Mutating a nanobody against a YafQ family toxin

Target, a bacterial type II toxin-antitoxin system YafQ family toxin: MMKIRFKKSFWKYYAKLTSKQRKAVDRAIVIFRKDPFSPKLRNHSLRGKLSDERSIVAGYDLRIIFREEGGYCLVIMITVGTHDEVYK

Starting nanobody: QVQLQESGGGLVQPGGSLRLSCAASGSSGLIPKFGWYRQAPGKQREQVATIILQVLIDYADSVKGRFTISRDNAKNTVYLQMNSLKPEDTAVYYCNAIAYSGGGVEYTSWGQGTQVTVSS

Structure prediction before any mutation:
Amino acid sequence: MMKIRFKKSFWKYYAKLTSKQRKAVDRAIVIFRKDPFSPKLRNHSLRGKLSDERSIVAGYDLRIIFREEGGYCLVIMITVGTHDEVYK
Amino acid sequence: QVQLQESGGGLVQPGGSLRLSCAASGSSGLIPKFGWYRQAPGKQREQVATIILQVLIDYADSVKGRFTISRDNAKNTVYLQMNSLKPEDTAVYYCNAIAYSGGGVEYTSWGQGTQVTVSS
């Protein structure tokens, strides 16, 4: 059973999103909970800087950065934002 | 600080329905999590339902299939639709919210409660 937790940084940036963007993020999380490897999410590891962090698509130009443990037994949603915001 | 005000409680017959509302004010942003809790006379307060975002929802086993939690982020309001009510659902219902202060410190706010009475 996958447990999903959220860091304060996720909430900080989620609160800055528009209503349309929040709906897209919410839908991505629903898809993720059912199948974290759904092709729609383009789940992939982040290169170079933070080897334990992964990214999924959460709408146009939106990404969620997360970490998983124990083969997705625990997922920690770290932050959300545009490509430029999450890769800085 | 976030202040919460419940409404929608009352007296209802078994099998009936009620819809509780809890409006949050004083928030500087989105409230991450809302919950509904209840306390019957002589019992400890128990969790009924919680909601994070619009999609991460948990229910107590005793209310699954009968109660539905939802939220309206534009109004900072959480709802509890209670169907097929039973006398054992009689309690004071409280909402709570988890929010962050300006310094990033997590805190919990509670409403004052609304009475739900289910009697034959």

The site combines helical target residues, including Lys8, Trp11, Tyr14, Asp26, Ile29, Val30 and Arg33, with the strand residues Ile4 and Phe6. All structures and effects here come from comparing computed models, and none is measured.

Each variant is compared with the template, the best design so far. Mutated positions belong to the nanobody, and the residues they contact belong to the target. Numbering is sequential along each chain rather than by an antibody scheme.

1. Q: Leu30 rests on target Tyr14, Ile52 on Phe6 and Trp11, and Leu53 on Trp11, Tyr14 and Asp26, while Gly104 grazes Lys8. What do L30Y, I52M, L53Y and G104V do together?
A: They are predicted to destabilize the complex, and the template stays. No reliable pose emerges. The added bulk may crowd the site, but no single mutation can be blamed.

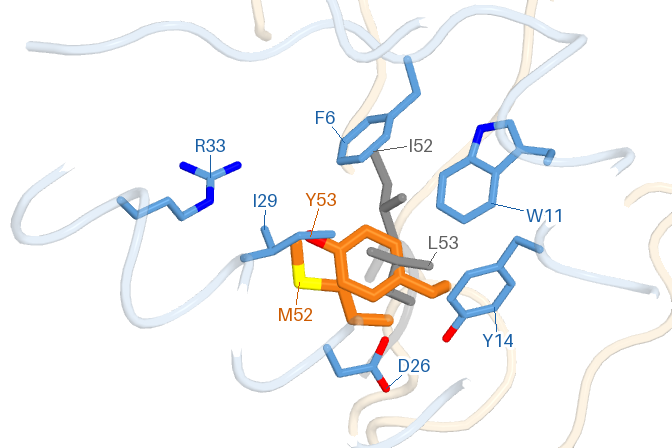
L53Y and I52M near target Phe6, Trp11, Tyr14 and Asp26, with old side chains gray, new ones orange and target residues blue. Each close-up shows one of several predicted models, with close polar atoms joined by dashes; only those that persist from model to model count as bonds in the text.

2. Q: Tyr100 in CDR3 lies against target Lys8 and Trp11. What is the effect of Y100W?
A: Predicted stability is about the same, so tyrosine stays. Tryptophan meets the same residues, suggesting that either aromatic ring covers this patch.

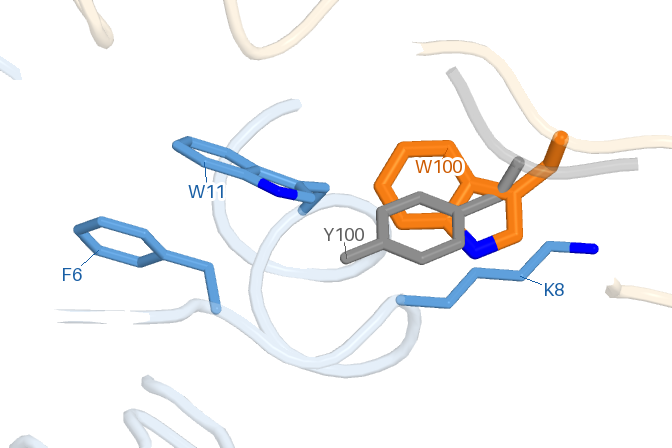
Y100W, with the old binder overlaid on the new pose, near target Phe6, Lys8 and Trp11.

3. Q: Val55 in CDR2 packs against target Val30. How does V55Q fare?
A: It is predicted to destabilize the complex and is dropped. The binder's placement becomes uncertain, perhaps because a longer, polar side chain suits this hydrophobic spot poorly.

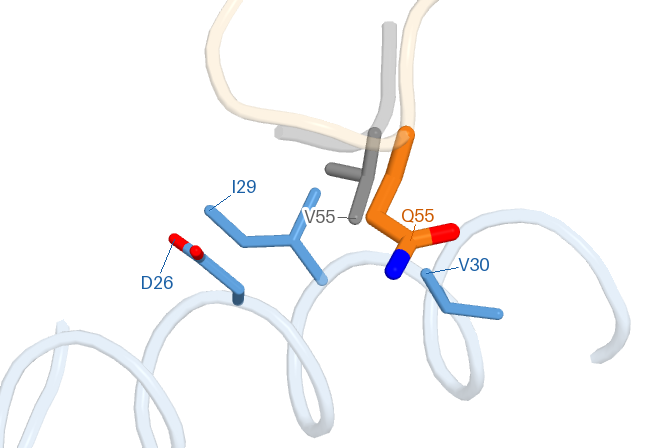
V55Q beside target Asp26, Ile29 and Val30.

4. Q: Leu53 in CDR2 contacts target Trp11, Tyr14 and Asp26. What does L53Y do alone?
A: Destabilization is predicted, and leucine stays. There is no dependable pose to inspect, but a broad, rigid ring may not fit between these residues.

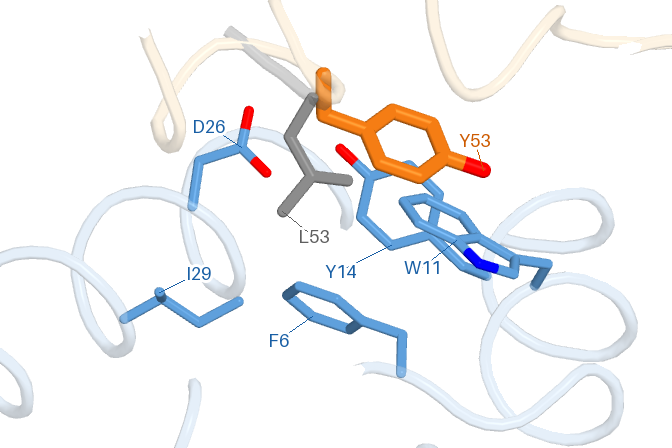
L53Y, laid onto the earlier design's pose, near target Trp11, Tyr14 and Asp26.

5. Q: What follows when L53K replaces the same leucine, beside target Trp11, Tyr14 and Asp26?
A: This variant is predicted to destabilize the complex and is discarded, with no well-defined pose. Lysine could in principle pair with Asp26, but burying its charge among aromatic rings probably costs more.

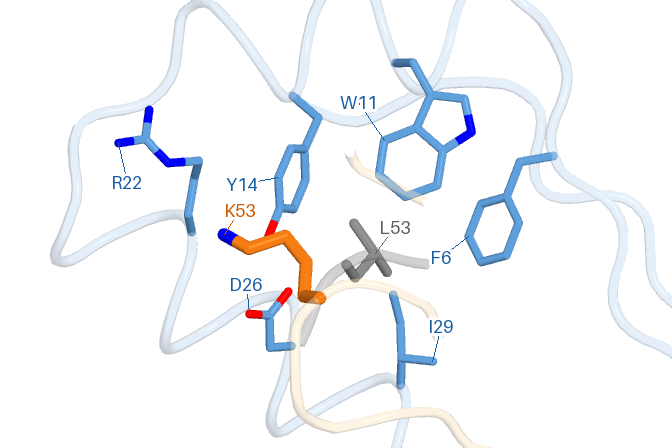
L53K near target Trp11, Tyr14, Arg22 and Asp26.

6. Q: Gln54 in CDR2 only brushes target Asp26. What does Q54N do?
A: The prediction hardly moves, and the template is unchanged. The shorter amide makes no lasting contact, so the original touch probably contributes little.

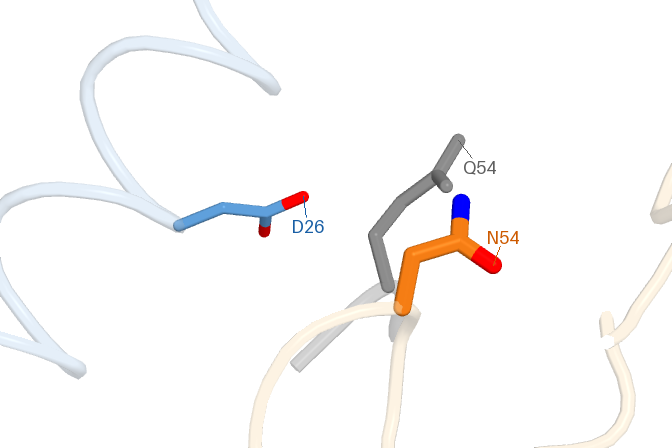
Q54N beside target Asp26.

7. Q: Pro32 in CDR1 sits against target Trp11. What is the effect of P32T?
A: It is predicted to stabilize the complex, and this variant becomes the template. Threonine still meets Trp11, while the pose shifts and the binder's Tyr100 leaves Lys8. The contacts do not explain the gain, though removing proline's backbone constraint may let the loop settle better.

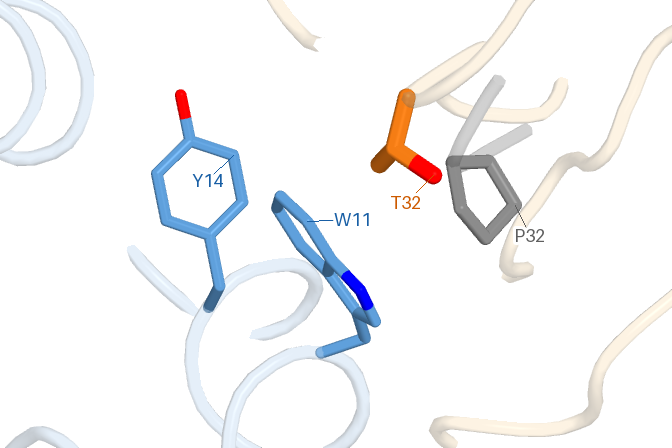
P32T near target Trp11 and Tyr14.

8. Q: Leu30 now contacts target Tyr14 and Arg22, Ile52 meets Phe6 and Trp11, Tyr100 lies on Trp11, and Gly102 skims Ala15 and Lys16. How do L30N, I52F, Y100N and G102D fare?
A: The set is predicted to destabilize the complex greatly and is rejected. No trustworthy pose remains. Swapping two packing residues for small polar ones plausibly removes hydrophobic cover, though Phe52 could also crowd the site.

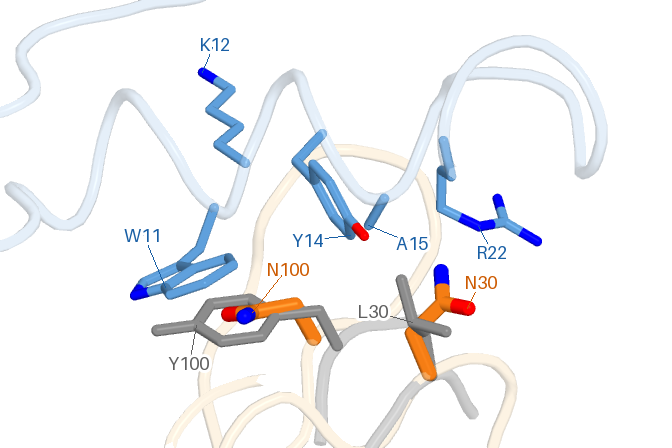
L30N and Y100N, laid onto the earlier design's pose, near target Trp11, Lys12, Tyr14, Ala15 and Arg22.

9. Q: Gly102 in CDR3 lightly touches target Ala15 and Lys16. What does G102D do alone?
A: Predicted stability is essentially unchanged, and glycine stays. Aspartate only grazes Lys16, forming no salt bridge. This suggests that the previous variant's loss owes more to its other mutations.

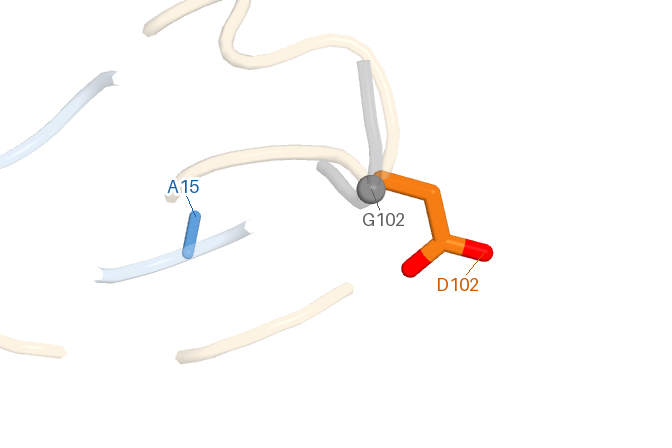
G102D near target Ala15.

10. Q: Gly104 in CDR3 just reaches target Lys12. What follows from G104D?
A: The effect is predicted to be neutral, so the template stands. Aspartate finds no steady partner and probably faces solvent. Elsewhere, the binder's Tyr100 gains Lys12 while its Leu30 loses Arg22.

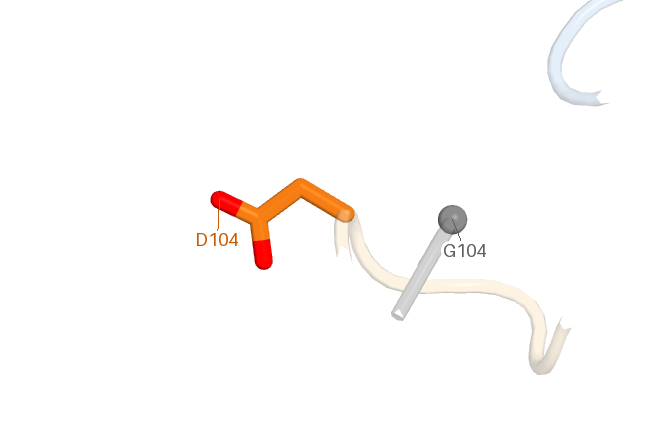
G104D, with the old binder overlaid on the new pose and no target residue close enough to draw.

11. Q: Leu30 packs against target Tyr14 and Arg22, and Leu56 against Ile4, Phe6 and Arg33. Gly104 and Glu106 graze Lys12 and Lys8, respectively. What do L30A, L56I, G104D and E106N do?
A: Together they are predicted to destabilize the complex, and none is kept. The pose is uncertain. Since G104D is neutral alone, shrinking Leu30 or reshaping Leu56 is a likelier cause, though E106N cannot be excluded.

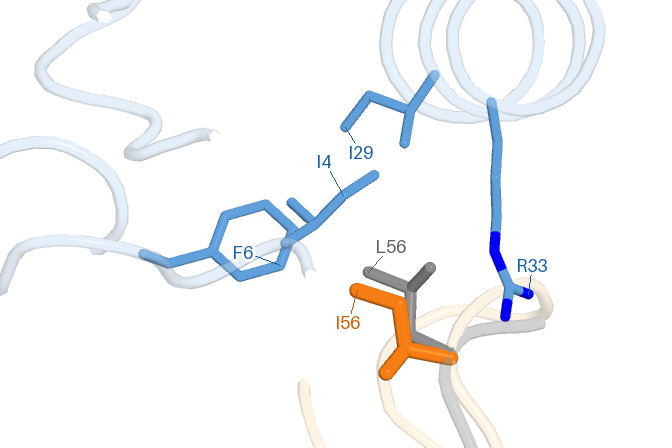
L56I near target Ile4, Phe6, Ile29 and Arg33.

12. Q: Ser28 and Gln54 have no stable contacts in this template. Leu53 meets target Trp11 and Asp26, while Val55 packs against Val30 and hydrogen-bonds through its backbone to Arg33. How do S28G, L53M, Q54N and V55A fare?
A: This combination is predicted to stabilize the complex and becomes the template. Met53 reaches Phe6, Trp11, Tyr14, Asp26 and Ile29. Asn54 makes a backbone hydrogen bond to Asp26, Ala55 lies against Asp26 and Ile29, and Gly28 stays clear of the target. Flexible methionine may fill the pocket while small alanine lets the loop approach, but the credit belongs to the set.

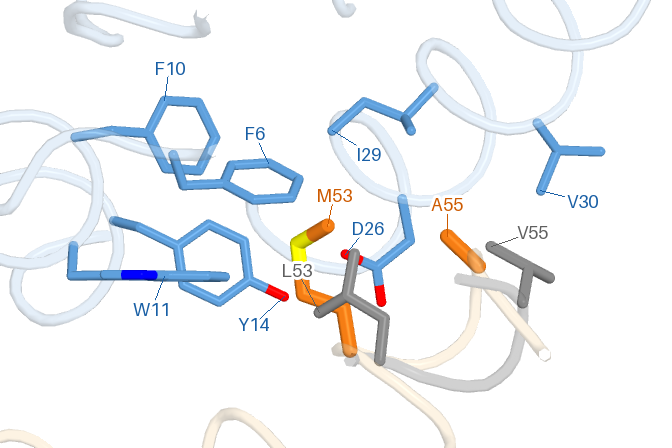
L53M and V55A near target Phe6, Phe10, Trp11, Tyr14, Asp26, Ile29 and Val30.

13. Q: Thr32 contacts target Trp11. What does the reversion T32P do in this template?
A: Restoring proline is predicted to destabilize the complex, so threonine stays. Pro32 still meets Trp11. The binder's Leu30 trades Arg22 for Trp11, and its Asp58 gains a salt bridge to Arg33. These contacts do not account for the loss, but threonine is now favored in two backgrounds, possibly through loop shape.

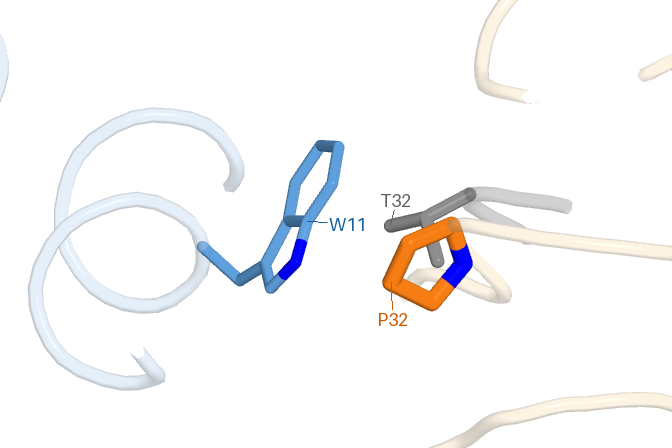
T32P beside target Trp11.

14. Q: Ala55 lies against target Asp26 and Ile29. What is the effect of A55P?
A: The variant is predicted to destabilize the complex and is set aside. Proline contacts Val30 and Arg33 instead, and the binder's Met53 loses Phe6, Trp11 and Tyr14. The rigid ring probably redirects CDR2, drawing methionine out of its pocket.

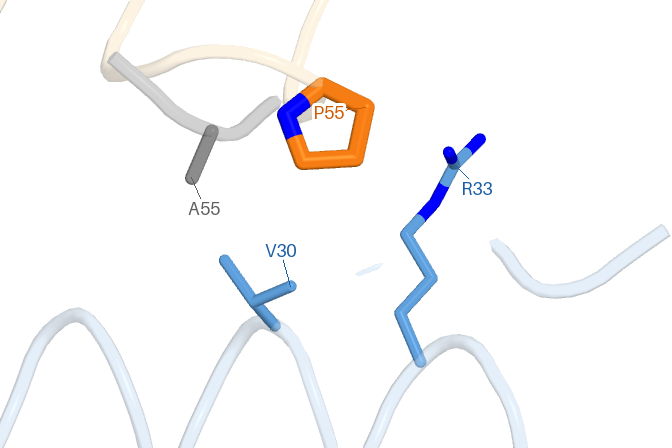
A55P, with the old binder overlaid on the new pose, near target Val30 and Arg33.

15. Q: Met53 touches target Phe6, Trp11, Tyr14, Asp26 and Ile29, whereas Ala99, Gly102 and Thr108 in CDR3 have no steady partners. What do M53G, A99I, G102N and T108E do?
A: Destabilization is predicted, and the template is retained. None of the new residues holds a contact. The binder's Ile57 gains a backbone hydrogen bond and its Asp58 a salt bridge, both to Arg33. Its Asn54 swaps the backbone bond to Asp26 for another hydrogen bond there, and its Leu30 loses Arg22. The emptied pocket is the likeliest cause, although M53G is not tested alone.

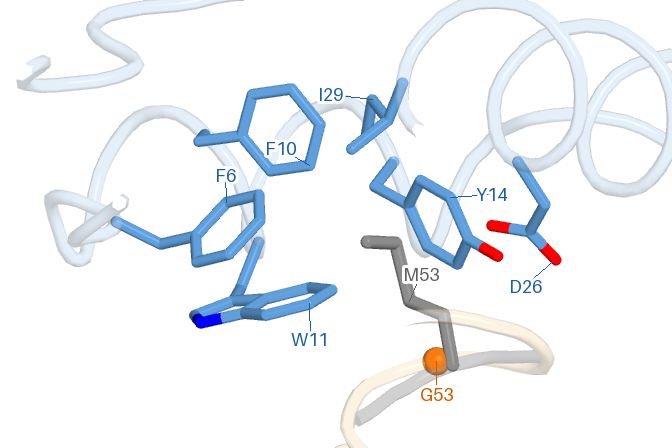
M53G near target Phe6, Phe10, Trp11, Tyr14, Asp26 and Ile29.

16. Q: Leu30 contacts target Tyr14, Ala15 and Arg22, Thr32 meets Trp11, Met53 fills the pocket between Phe6, Trp11, Tyr14, Asp26 and Ile29, and Leu56 touches Ile4, Phe6, Ile29 and Arg33. How do L30V, T32Y, M53V and L56I fare?
A: They are predicted to destabilize the complex and are not carried forward. Val30 and Tyr32 of the binder keep their predecessors' partners, but Val53 retains only Trp11 and Asp26, and Ile56 only Ile4 and Phe6. Side chains branched near the backbone seem to lack the reach needed at 53 and 56, though the effects are not separated.

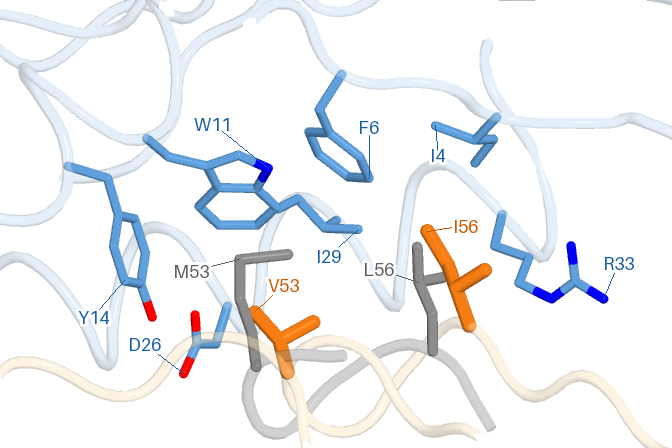
M53V and L56I near target Ile4, Phe6, Trp11, Tyr14, Asp26, Ile29 and Arg33.

17. Q: Glu106 in CDR3 has no persistent target contact. What does E106L do?
A: Leucine is predicted to stabilize the complex and is kept. It packs against Trp11, while the binder's Leu30 loses Arg22. A nonpolar side chain probably covers more of the tryptophan ring than charged glutamate can.

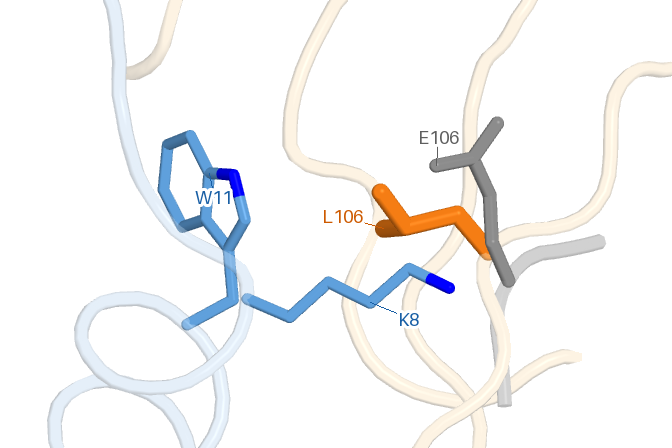
E106L near target Lys8 and Trp11.

The best design overall carries S28G, P32T, L53M, Q54N, V55A and E106L. Its complex is predicted to be far more stable than the starting one, and its interface is modelled with confidence.

Final nanobody: QVQLQESGGGLVQPGGSLRLSCAASGSGGLITKFGWYRQAPGKQREQVATIIMNALIDYADSVKGRFTISRDNAKNTVYLQMNSLKPEDTAVYYCNAIAYSGGGVLYTSWGQGTQVTVSS

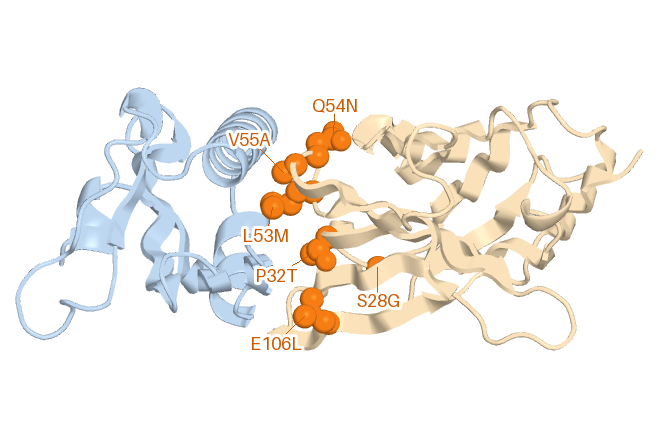
The whole final complex, with the target pale blue, the binder pale orange and side chains that differ from the start as orange spheres.

The predictions favor a binder that surrounds the target's Trp11, here with Thr32, Ile52, Met53, Tyr100 and Leu106. Threonine is preferred to proline at 32, either tyrosine or tryptophan serves at 100, and leucine is preferred to glutamate at 106. The binder's Leu30 extends the hydrophobic cover to target Tyr14 and Ala15.

CDR2 carries most of the interface. The models favor a long, flexible, nonpolar side chain at 53, reaching target Phe6, Phe10, Trp11, Tyr14 and Ile29. They pair it with a small residue at 55 and leucine at 56, which spans target Ile4, Phe6, Ile29 and Arg33. Polar contacts border this core: a backbone hydrogen bond joins the binder's Asn54 to Asp26, while its Ile57 makes a backbone hydrogen bond and its Asp58 a salt bridge to Arg33.

The predictions argue against tyrosine or lysine at 53 and glutamine or proline at 55. Shrinking 30 or 53, or putting isoleucine at 56, also looks unfavorable, though only combined mutations show this. Aspartate at 102 or 104 brings no predicted benefit despite the nearby target lysines.